Designing a nanobody against Drosophila whacked

How does a binder grip a surface where greasy side chains lie among charged ones? Covering hydrocarbon releases water favorably, but burying a charge without a partner is costly. This site on whacked (wkd), a TBC1 domain family member from Drosophila melanogaster, poses that problem.

The target sequence is: MATAPRSLDTISLCSTVSSCPDRNGFYGGFQRTDKPKEPLSKAQIIAREKKWLYMIDNWSIYMSKNYKKIRDRCRKGIPKSVRPKAWFYLSGAYLLKKKNPNVYNELLEKPGNPTTIEEIKKDKHRQFPFHEMFLDEQKVGQIELFNVLKAYSIYNPKVGFCQAQAPIAAFLLMHLPAEDAFWVFVSVCDVYLQDYFIPGLEVIQNDAGILEGLLKKTCPPVYRHLQKHKVEPLLYMTDWFLCAMTRTLPWETLLRVWDCFLAEGIRVIFKVALVIIGASLSRHKVRKTCTGLCETLAVLRSPEEHIVEEEFIINNMMRLNLRVEDFQIEHTRQKARRAKQKAQQEAESSGSGNGHRRNMPTL

The starting nanobody is: QVQLQESGGGLVQPGGSLRLSCAASGFTFSEYWMSWVRQAPGEGREWVSSISGSGGFTYYADSVKGRFTIARDNVKNTLYLLMDSLKSDDTAVYYCAKDTYSEYFLGDFDYWGQGTQVTVSS

The two are predicted to dock like this:
């Protein structure tokens, strides 16, 4: 379509060293909209709500035969009034609850592991500390947060409790009744973030490598800067991924990202991360001021407000030239790298034995 | 008031082992992520390893994965780095660092020790 913005906002963000800056001076094709987005009219909101309710009423048909429409409507943003129910269906929690009608209540009646219970109690009061739902230990919100986390720790004892799970559970409870929130939480932890919370955290380490490989493809100057200053991905991405952005993004952006995340999976978290990293460090002027590890991390940890704005994040993640196969290629590379590391470690441990004395037993 | 003091560095041959210790005081040690960061002569700082307050999560830089082990003793308020299969490029001053925030590893270190020298002679 020949449009007013003949501007060729590239969908291949930071794809080459020779990428031209956009009209605002940003390399990598990141776009900032100068014009405020007009609010939807009341009639437009109602029309979107009706479409969502119809889609929910016919969910199995849409999921099997017209998933693309579900995805596209998620990308536009789910109307506030419908969002909790939409998340319940998008996550598949409605099926989990239907198949397990008494399980949540049965889990609540169990005592739980005493050590795990202690960890949950210590951590839960820190979630959204200024939101009225979670301010008071005796309020329903704190009780429900404890119950959801306790129930999950019993439901999946392989994981138990990971501190990163608390902000996810709290976030869901702000939208859904406790049992519904529990089943969405189960789906997020066990399907969307599969194996992220298993002790040892091997999966998040693998995903850190995938992110680095995708960054090399999408924004090579930023990749080279991070390599030069030895900024390992785990230093900035761990909280982003383990908490599914719940501690990272402003409220309205977080809601929009989760609308996409529940429809499209972990690739959304990768794309949001790439937008934040790329936009924060894409300008050479900014990289020049980042002369070391600490300065670079400070920029990534505190991205400029416009970078984490709703429309900036959503539009730029849609413009990333990353296909499913790009993720598959990096996943395969990281699996191969891990297999080689395991083989090398086994060969070294069966070797000479010069790793004789360790002072670890005196600990 | 926060104090971190490293010890256990020294001269070692390639392939050798060392155990670094970091005594911590002035804060609730068990609540904070702790890290080891190193700096070779003329080089920038390089993150080495991190451990959660409880010890349940550990992370390692690729350059040391499989050779170094981070540990902590929350009774003694002491952080450890067990270094095995040492190489000449592990030569550096090793710093103990406290993460600014108690909940998650963010890589924002507010207090550092004085450092302990590790030299791997070829």
């Amino acid at each position: 379509m020949a449009t007013a913005p003949r501007s060729l906002d590239t969908i291949s963000l930071c794809s080459t060293v020779s990428s031209c800056p956009d009209r605002n001076g940003f390399y990598g094709g990141f776009q900032r909209t100068d014009k405020p987005k007009e609010p939807l009219s009341k009639a437009q909101i109602i029309a979107r709500e009706k479409k969502w309710l119809y889609m929910i009423d016919n969910w199995s048909i849409y999921m099997s035969k017209n998933y693309k429409k579900i995805r596209d409507r998620c990308r536009k943003g789910i109307p506030k009034s419908v969002r909790p129910k939409a998340w319940f269906y998008l996550s598949g929690a409605y099926l989990l609850k239907k198949k397990n009608p008494n399980v949540y209540n049965e889990l609540l009646e169990k005592p739980g592991n005493p050590t795990t219970i202690e960890e949950i109690k210590k951590d839960k009061h820190r979630q959204f500390p200024f939101h009225e739902m979670f301010l008071d230990e005796q309020k329903v919100g704190q009780i429900e947060l404890f119950n959801v986390l306790k129930a999950y720790s019993i439901y999946n004892p392989k994981v138990g409790f990971c501190q990163a799970q608390a902000p996810i559970a709290a976030f869901l409870l702000m939208h859904l009744p406790a049992e519904d929130a529990f089943w969405v939480f189960v789906s997020v932890c066990d399907v969307y973030l599969q194996d992220y919370f298993i002790p040892g955290l091997e999966v998040i380490q693998n995903d850190a490598g995938i992110l680095e490989g995708l960054l090399k493809k999408t924004c090579p100057p930023v990749y080279r800067h991070l390599q030069k200053h030895k900024v390992e991905p785990l230093l900035y991405m761990t909280d982003w991924f383990l908490c599914a952005m719940t501690r990272t993004l402003p409220w309205e952006t977080l809601l929009r990202v989760w609308d996409c995340f529940l429809a499209e999976g972990i690739r959304v978290i990768f794309k949001v991360a790439l937008v934040i990293i790329g936009a924060s460090l894409s300008r050479h002027k900014v990289r020049k001021t980042c002369t070391g590890l600490c300065e670079t991390l400070a920029v990534l940890r505190s991205p400029e407000e416009h970078i984490v704005e709703e429309e900036f994040i959503i539009n730029n993640m849609m413009r990333l030239n990353l296909r499913v196969e790009d993720f598959q290629i990096e996943h395969t590379r990281q699996k191969a790298r891990r297999a080689k590391q395991k083989a090398q470690q086994e060969a070294e441990s069966s070797g000479s034995g010069n790793g004789h004395r360790r002072n670890m037993p005196t600990l | 008031q926060v104090q971190l003091q490293e010890s256990g560095g020294g001269l070692v041959q390639p392939g050798g082992s060392l155990r670094l210790s970091c005594a911590a005081s002035g804060f609730t040690f068990s609540e904070y992520w702790m890290s080891w960061v190193r700096q070779a002569p003329g080089e920038g700082r390089e993150w080495v390893s991190s451990i959660s307050g409880s010890g349940g999560f550990t992370y390692y830089a690729d350059s040391v994965k499989g050779r170094f082990t981070i540990a902590r003793d929350n009774v003694k308020n002491t952080l450890y780095l067990l270094m095995d299969s040492l190489k000449s490029d592990d030569t550096a001053v090793y710093y103990c660092a406290k993460d600014t925030y108690s909940e998650y590893f963010l890589g924002d270190f507010d207090y550092w020790g004085q450092g302990t020298q590790v030299t791997v002679s070829s």

Every structure and outcome here is a computed prediction, untested by experiment. Each mutant is built from the best design so far, the incumbent, and compared with it. The first incumbent is the starting nanobody, which has no reliable placement on the target.

Judge the mutant with F57→S in the binder's CDR2 loop and F105→H in its CDR3 loop: does binding drop? Prediction: no, it climbs sharply. The nanobody now has a defined position, with its S57 against target G200 and its H105 against target R301. Smaller, more polar side chains may fit here more easily than two phenyl rings, though neither substitution can take sole credit. Both carry forward.

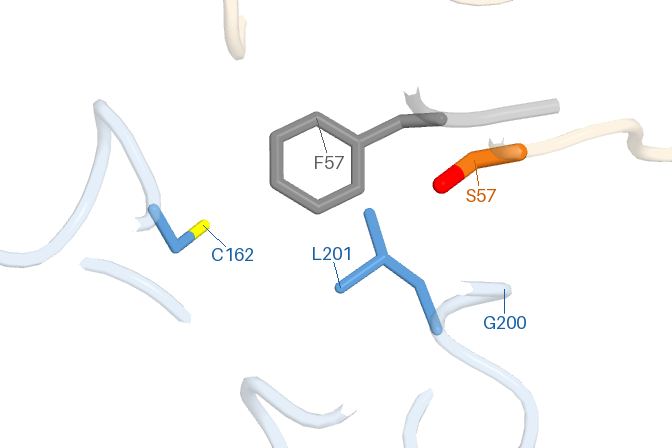
F57→S is shown near target C162, G200 and L201, with the old side chain gray, the new one orange and target residues blue. In every panel, a dashed line is a polar contact in that particular model; only those that persist from model to model count as bonds in the text.

True or false: compared with the incumbent, G56→R, S57→Y and H105→F change binding very little? Prediction: false; binding deteriorates greatly. In the incumbent, binder G56 grazes target G200, while S57 rests on it and H105 meets target R301. The mutant cannot be placed reliably. Two bulky CDR2 residues may crowd the target loop, but position 105 could also contribute.

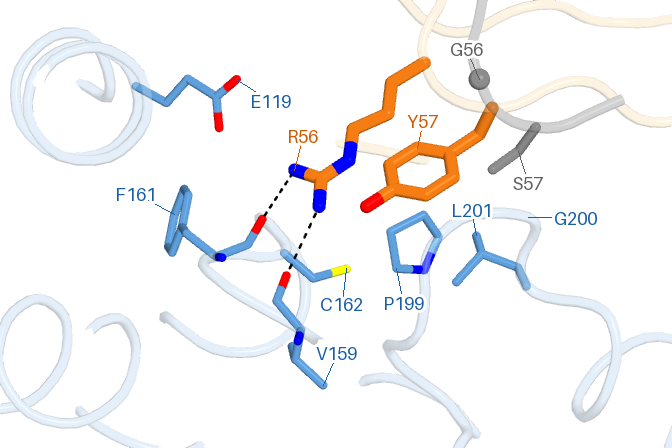
S57→Y and G56→R appear with target residues including P199, G200 and L201.

Does G53→Y with H105→F improve binding, or is it a liability? Prediction: it is a major liability. Binder G53, in CDR2, has no consistent target contact to lose, whereas H105 touches target R301. With no trustworthy arrangement for the mutant, the contacts cannot say which substitution matters.

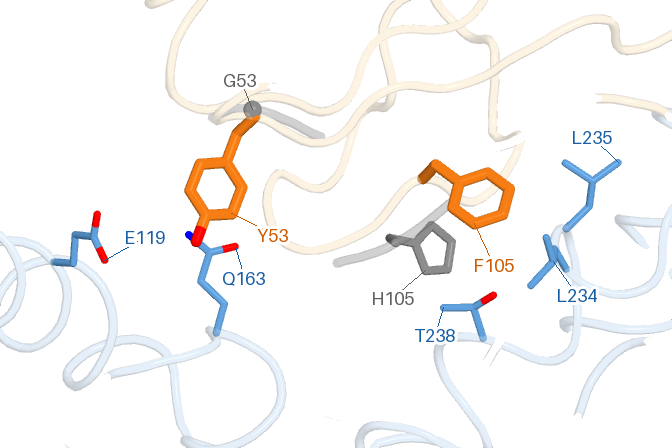
H105→F and G53→Y are shown on overlaid binders, with target E119, Q163, L234, L235 and T238.

Judge the CDR3 mutant L106→F: does binding drop? Prediction: no, it climbs. Binder L106 makes a backbone hydrogen bond to target R301, whereas F106 lies against the target's helical L234 and L235. The broad ring plausibly covers these leucines well.

Its neighbors adjust too. Binder Y104 gains a hydrogen bond to target D239, and binder H105 trades target R301 for T238. Binder E31 loses its salt bridge to target K122, and binder S57 leaves target G200. F106 joins the incumbent.

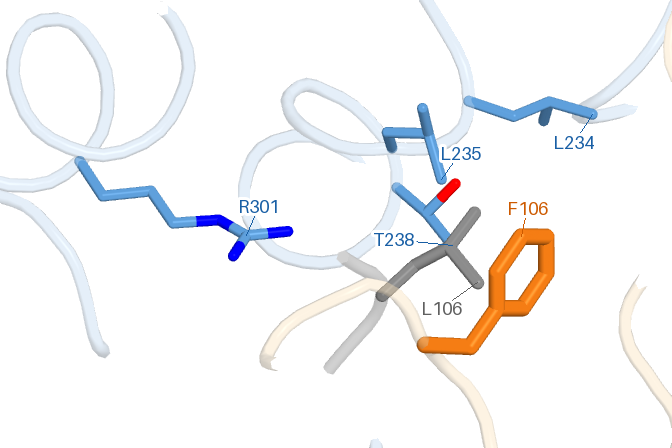
L106→F is shown beside target L234, L235, T238 and R301.

True or false: E103→D, H105→F and F106→L, all in CDR3, change binding very little? Prediction: false; binding deteriorates greatly. The nanobody shifts. Binder E103 touches target Q163 and makes a backbone hydrogen bond to it; the shorter D103 instead forms a salt bridge with target R247 but approaches the like charge of target D123.

Binder F105 only skims target D239 and R301, where H105 sits against T238 and D239. Binder L106 swaps the target leucines for a backbone bond to R301. The new salt bridge apparently cannot offset the repulsion and lost packing.

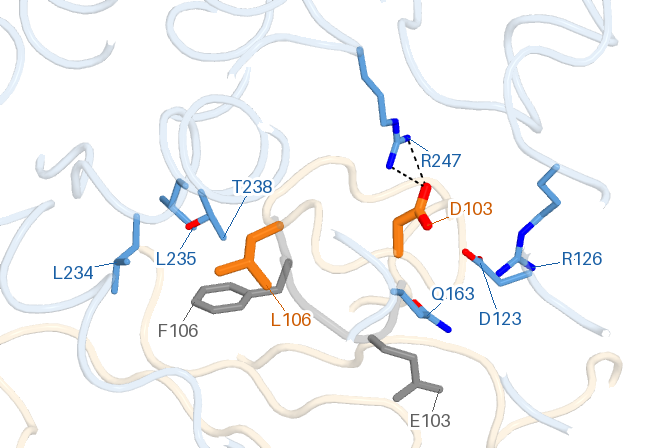
F106→L and E103→D appear with target residues including D123, Q163, L234, L235 and R247.

Do H105→F, F106→L and D108→E improve binding, or are they a liability? Prediction: they are a serious liability. The incumbent's H105 lies on target T238 and D239, its F106 covers the target leucines, and its D108 just reaches target R301. No dependable pose emerges for the mutant, so the longer acid's effect cannot be separated from the other two.

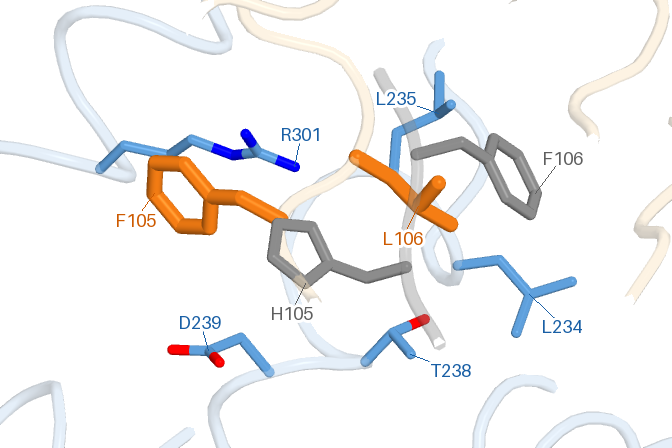
F106→L and H105→F are shown with target L234, L235, T238, D239 and R301.

Judge the mutant with Y104→W, H105→F and F106→L: does binding drop? Prediction: yes, it drops steeply. Binder Y104 nestles among target Q163, A164, D239, L242 and C243, and hydrogen-bonds to target D239 and R247. Tryptophan is larger and lacks the hydroxyl, so it may fit poorly. Yet the mutant's position is uncertain, and its other two substitutions also occur in mutants that fare badly with Y104 intact.

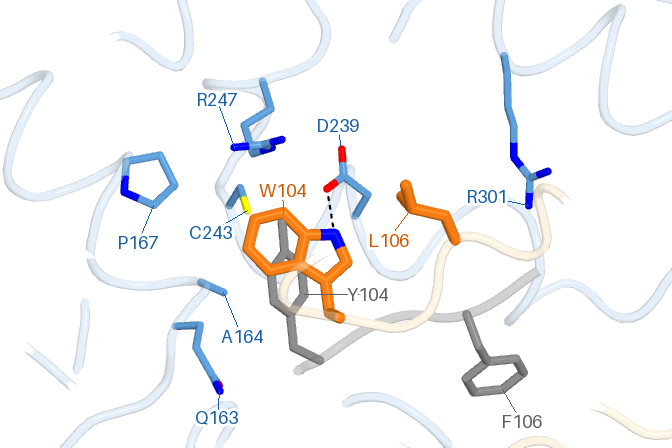
Y104→W and F106→L appear with target residues including Q163, D239, C243, R247 and R301.

True or false: S50→Y, H105→F and F106→L leave binding nearly unchanged? Prediction: false; binding deteriorates severely. Binder S50, in CDR2, makes no lasting target contact, and the mutant finds no convincing placement. Replacing the residues that cover target L234, L235, T238 and D239 is again a possible cause, although the added tyrosine cannot be cleared.

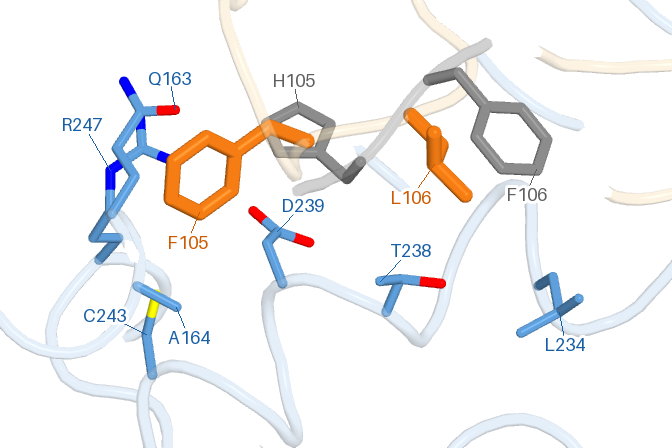
H105→F and F106→L are shown with target residues including L234, T238 and D239.

Do Y59→F, H105→R and F106→L improve binding, or are they a liability? Prediction: they improve binding. In CDR2, binder Y59 touches target Q205, while F59 also reaches target L201 and L234. Removing the hydroxyl may let the ring settle between these leucines. Binder L106 now combines contact with target L234 and L235 with a backbone hydrogen bond to target R301.

Binder R105 gives up histidine's contacts with target T238 and D239 and sits near the positive target R301, which explains no gain. Elsewhere, binder E31 regains target K122 and binder S57 meets target G200 and L201, while binder Y104 loses its bond to target D239 and its contact with L242. All three substitutions carry forward, with individual credit unresolved.

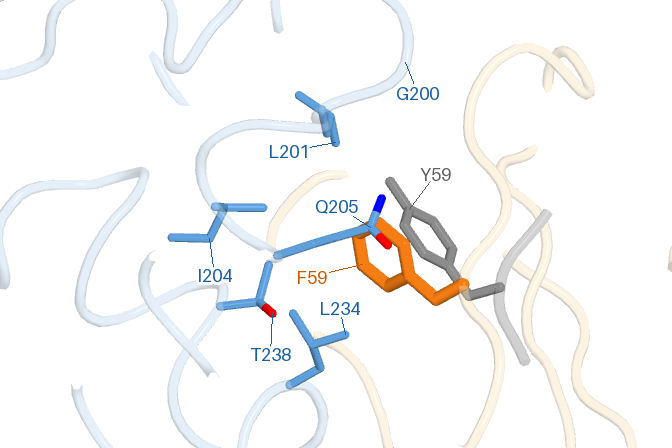
Y59→F is shown among target G200, L201, I204, Q205, L234 and T238.

Judge the mutant with F59→Y, R105→F and L106→F: does binding drop? Prediction: yes, it drops a long way. The incumbent's F59 and L106 together cover target L201, L234 and L235, but the mutant has no credible pose. It differs from the earlier F106 incumbent only in having phenylalanine instead of histidine at 105, which suggests that phenylalanine suits this position poorly in that setting.

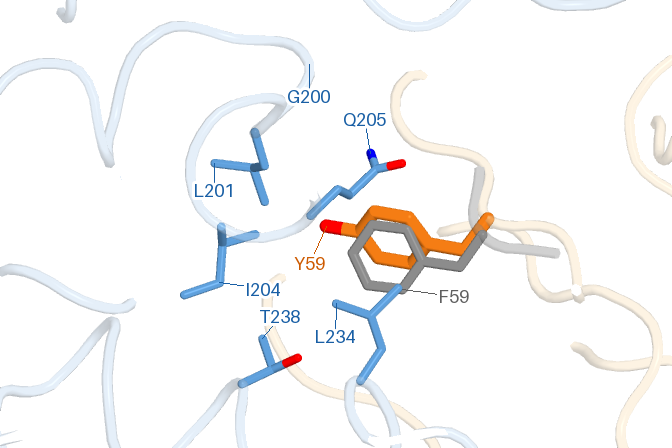
F59→Y appears with target residues including L201, Q205 and L234.

True or false: F59→Y, R105→Y and L106→F change binding very little? Prediction: false; binding deteriorates greatly. The same incumbent contacts with the target leucines are at stake, and again the mutant's placement is unresolved. Adding a hydroxyl to the ring at binder position 105 brings no rescue, perhaps because a large aromatic fits badly beside F106.

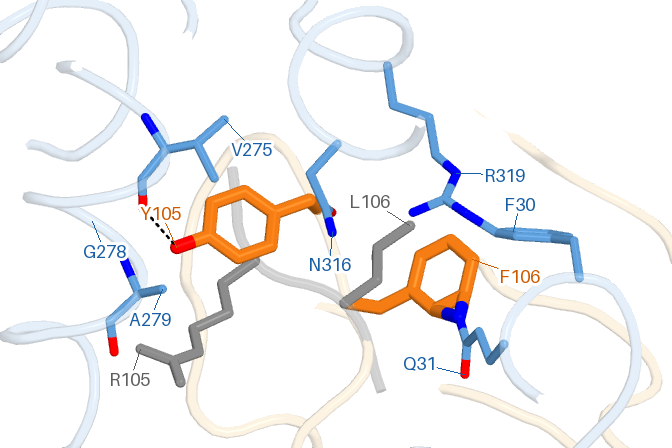
R105→Y and L106→F are shown on overlaid binders, with target residues including F30, Q31, V275 and R319.

Do F59→Y, R105→F and L106→E improve binding, or are they a liability? Prediction: they are a large liability. Binder L106 rests on target L234 and L235, where a carboxylate would probably shed water for little return. That remains an inference, since three residues change and the mutant cannot be positioned with confidence.

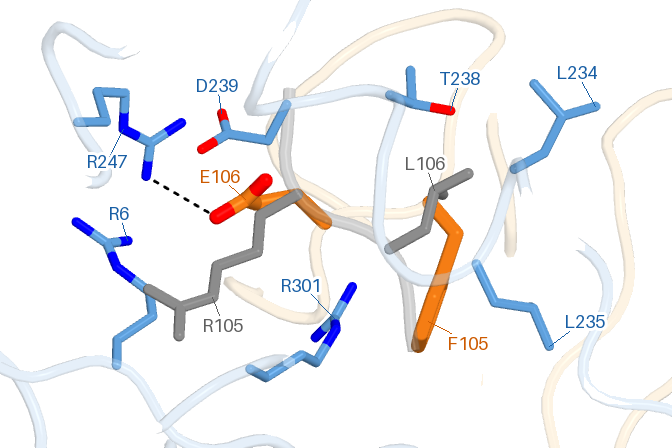
L106→E and R105→F appear with target residues including L234, L235, D239 and R301.

Judge the mutant with T58→N, Y101→D and E103→N: does binding drop? Prediction: no, it holds about steady. Binder T58 brushes target Q205, and N58 is similarly peripheral. Binder D101 loses tyrosine's packing and hydrogen bond with target R126, while position 103 moves from target Q163 to R247.

Binder Y104 also loses contact with target C243 and R247, and binder D108 loses its salt bridge to target R301. New contacts from binder F59, K65 and A71 to target T238, Q341 and L363, respectively, may compensate. The incumbent stays.

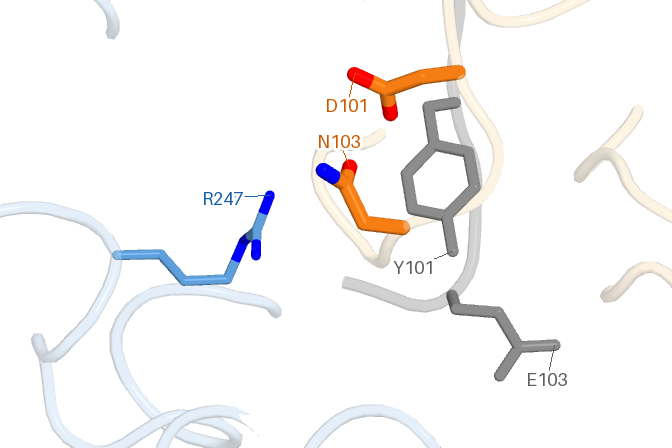
E103→N and Y101→D are shown on overlaid binders, with target R247.

True or false: F59→Y, K98→R and R105→F leave binding unchanged? Prediction: false, though binding deteriorates only slightly. Binder Y59 keeps target Q205 and L234 but hydrogen-bonds to the backbone of target L201 instead of packing against that residue. Binder position 98, in CDR3, has no steady contact either way. Binder F105 lies on target L234 and L235, without arginine's close approach to R301, so a ring can be accommodated here in some settings.

Binder Y104 trades target C243 and R247 for L242 and a bond to D239, binder L106 gains target D239, and binder S57 loses target L201. These mixed changes offer no clear cause for the small decline, and none of the substitutions is kept.

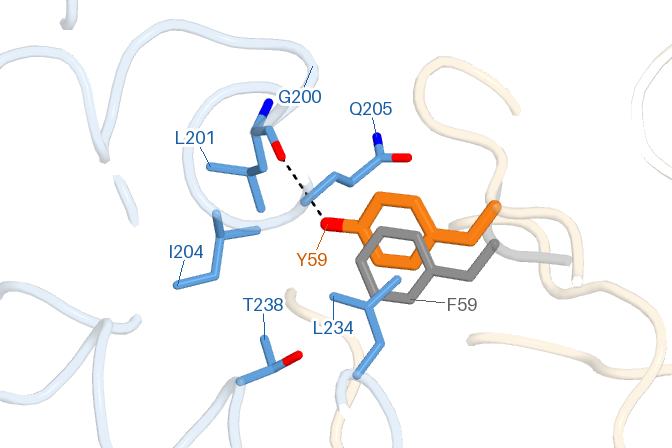
F59→Y is shown beside target G200, L201, I204, Q205, L234 and T238.

The best design overall carries F57→S, Y59→F and F105→R. It is predicted to bind far better than the start, with moderate confidence in its modelled interface.

Its sequence is: QVQLQESGGGLVQPGGSLRLSCAASGFTFSEYWMSWVRQAPGEGREWVSSISGSGGSTFYADSVKGRFTIARDNVKNTLYLLMDSLKSDDTAVYYCAKDTYSEYRLGDFDYWGQGTQVTVSS

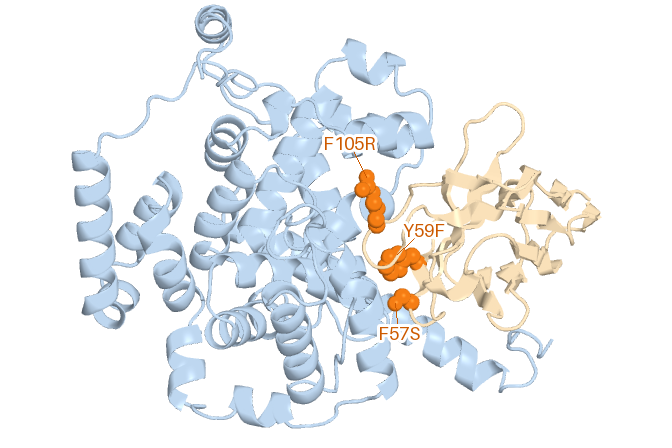
The whole complex shows the target in pale blue and the binder in pale orange, with the side chains from F57→S, Y59→F and F105→R as orange spheres.

What does this target want? The predictions favor hydrophobic cover for its L201, L234 and L235, supplied by binder W33, W47, F59 and L106, and a small binder residue at 57 against target G200. Leucine or phenylalanine can serve at binder position 106, depending on its neighbors. Binder Y104 fills the partly polar patch around target Q163 and D239. Binder acids pair with the surrounding target bases: E31 with K122, E43 and E46 with K230, and D108 with R301, although none is tested alone.

At binder position 105, the predictions favor histidine or arginine over phenylalanine or tyrosine, while positions 58, 101 and 103 tolerate a joint change to other polar residues. They disfavor designs with added bulk in CDR2, tryptophan at 104 or an acid at 106, but each of those also carries F105, so these cautions remain tentative.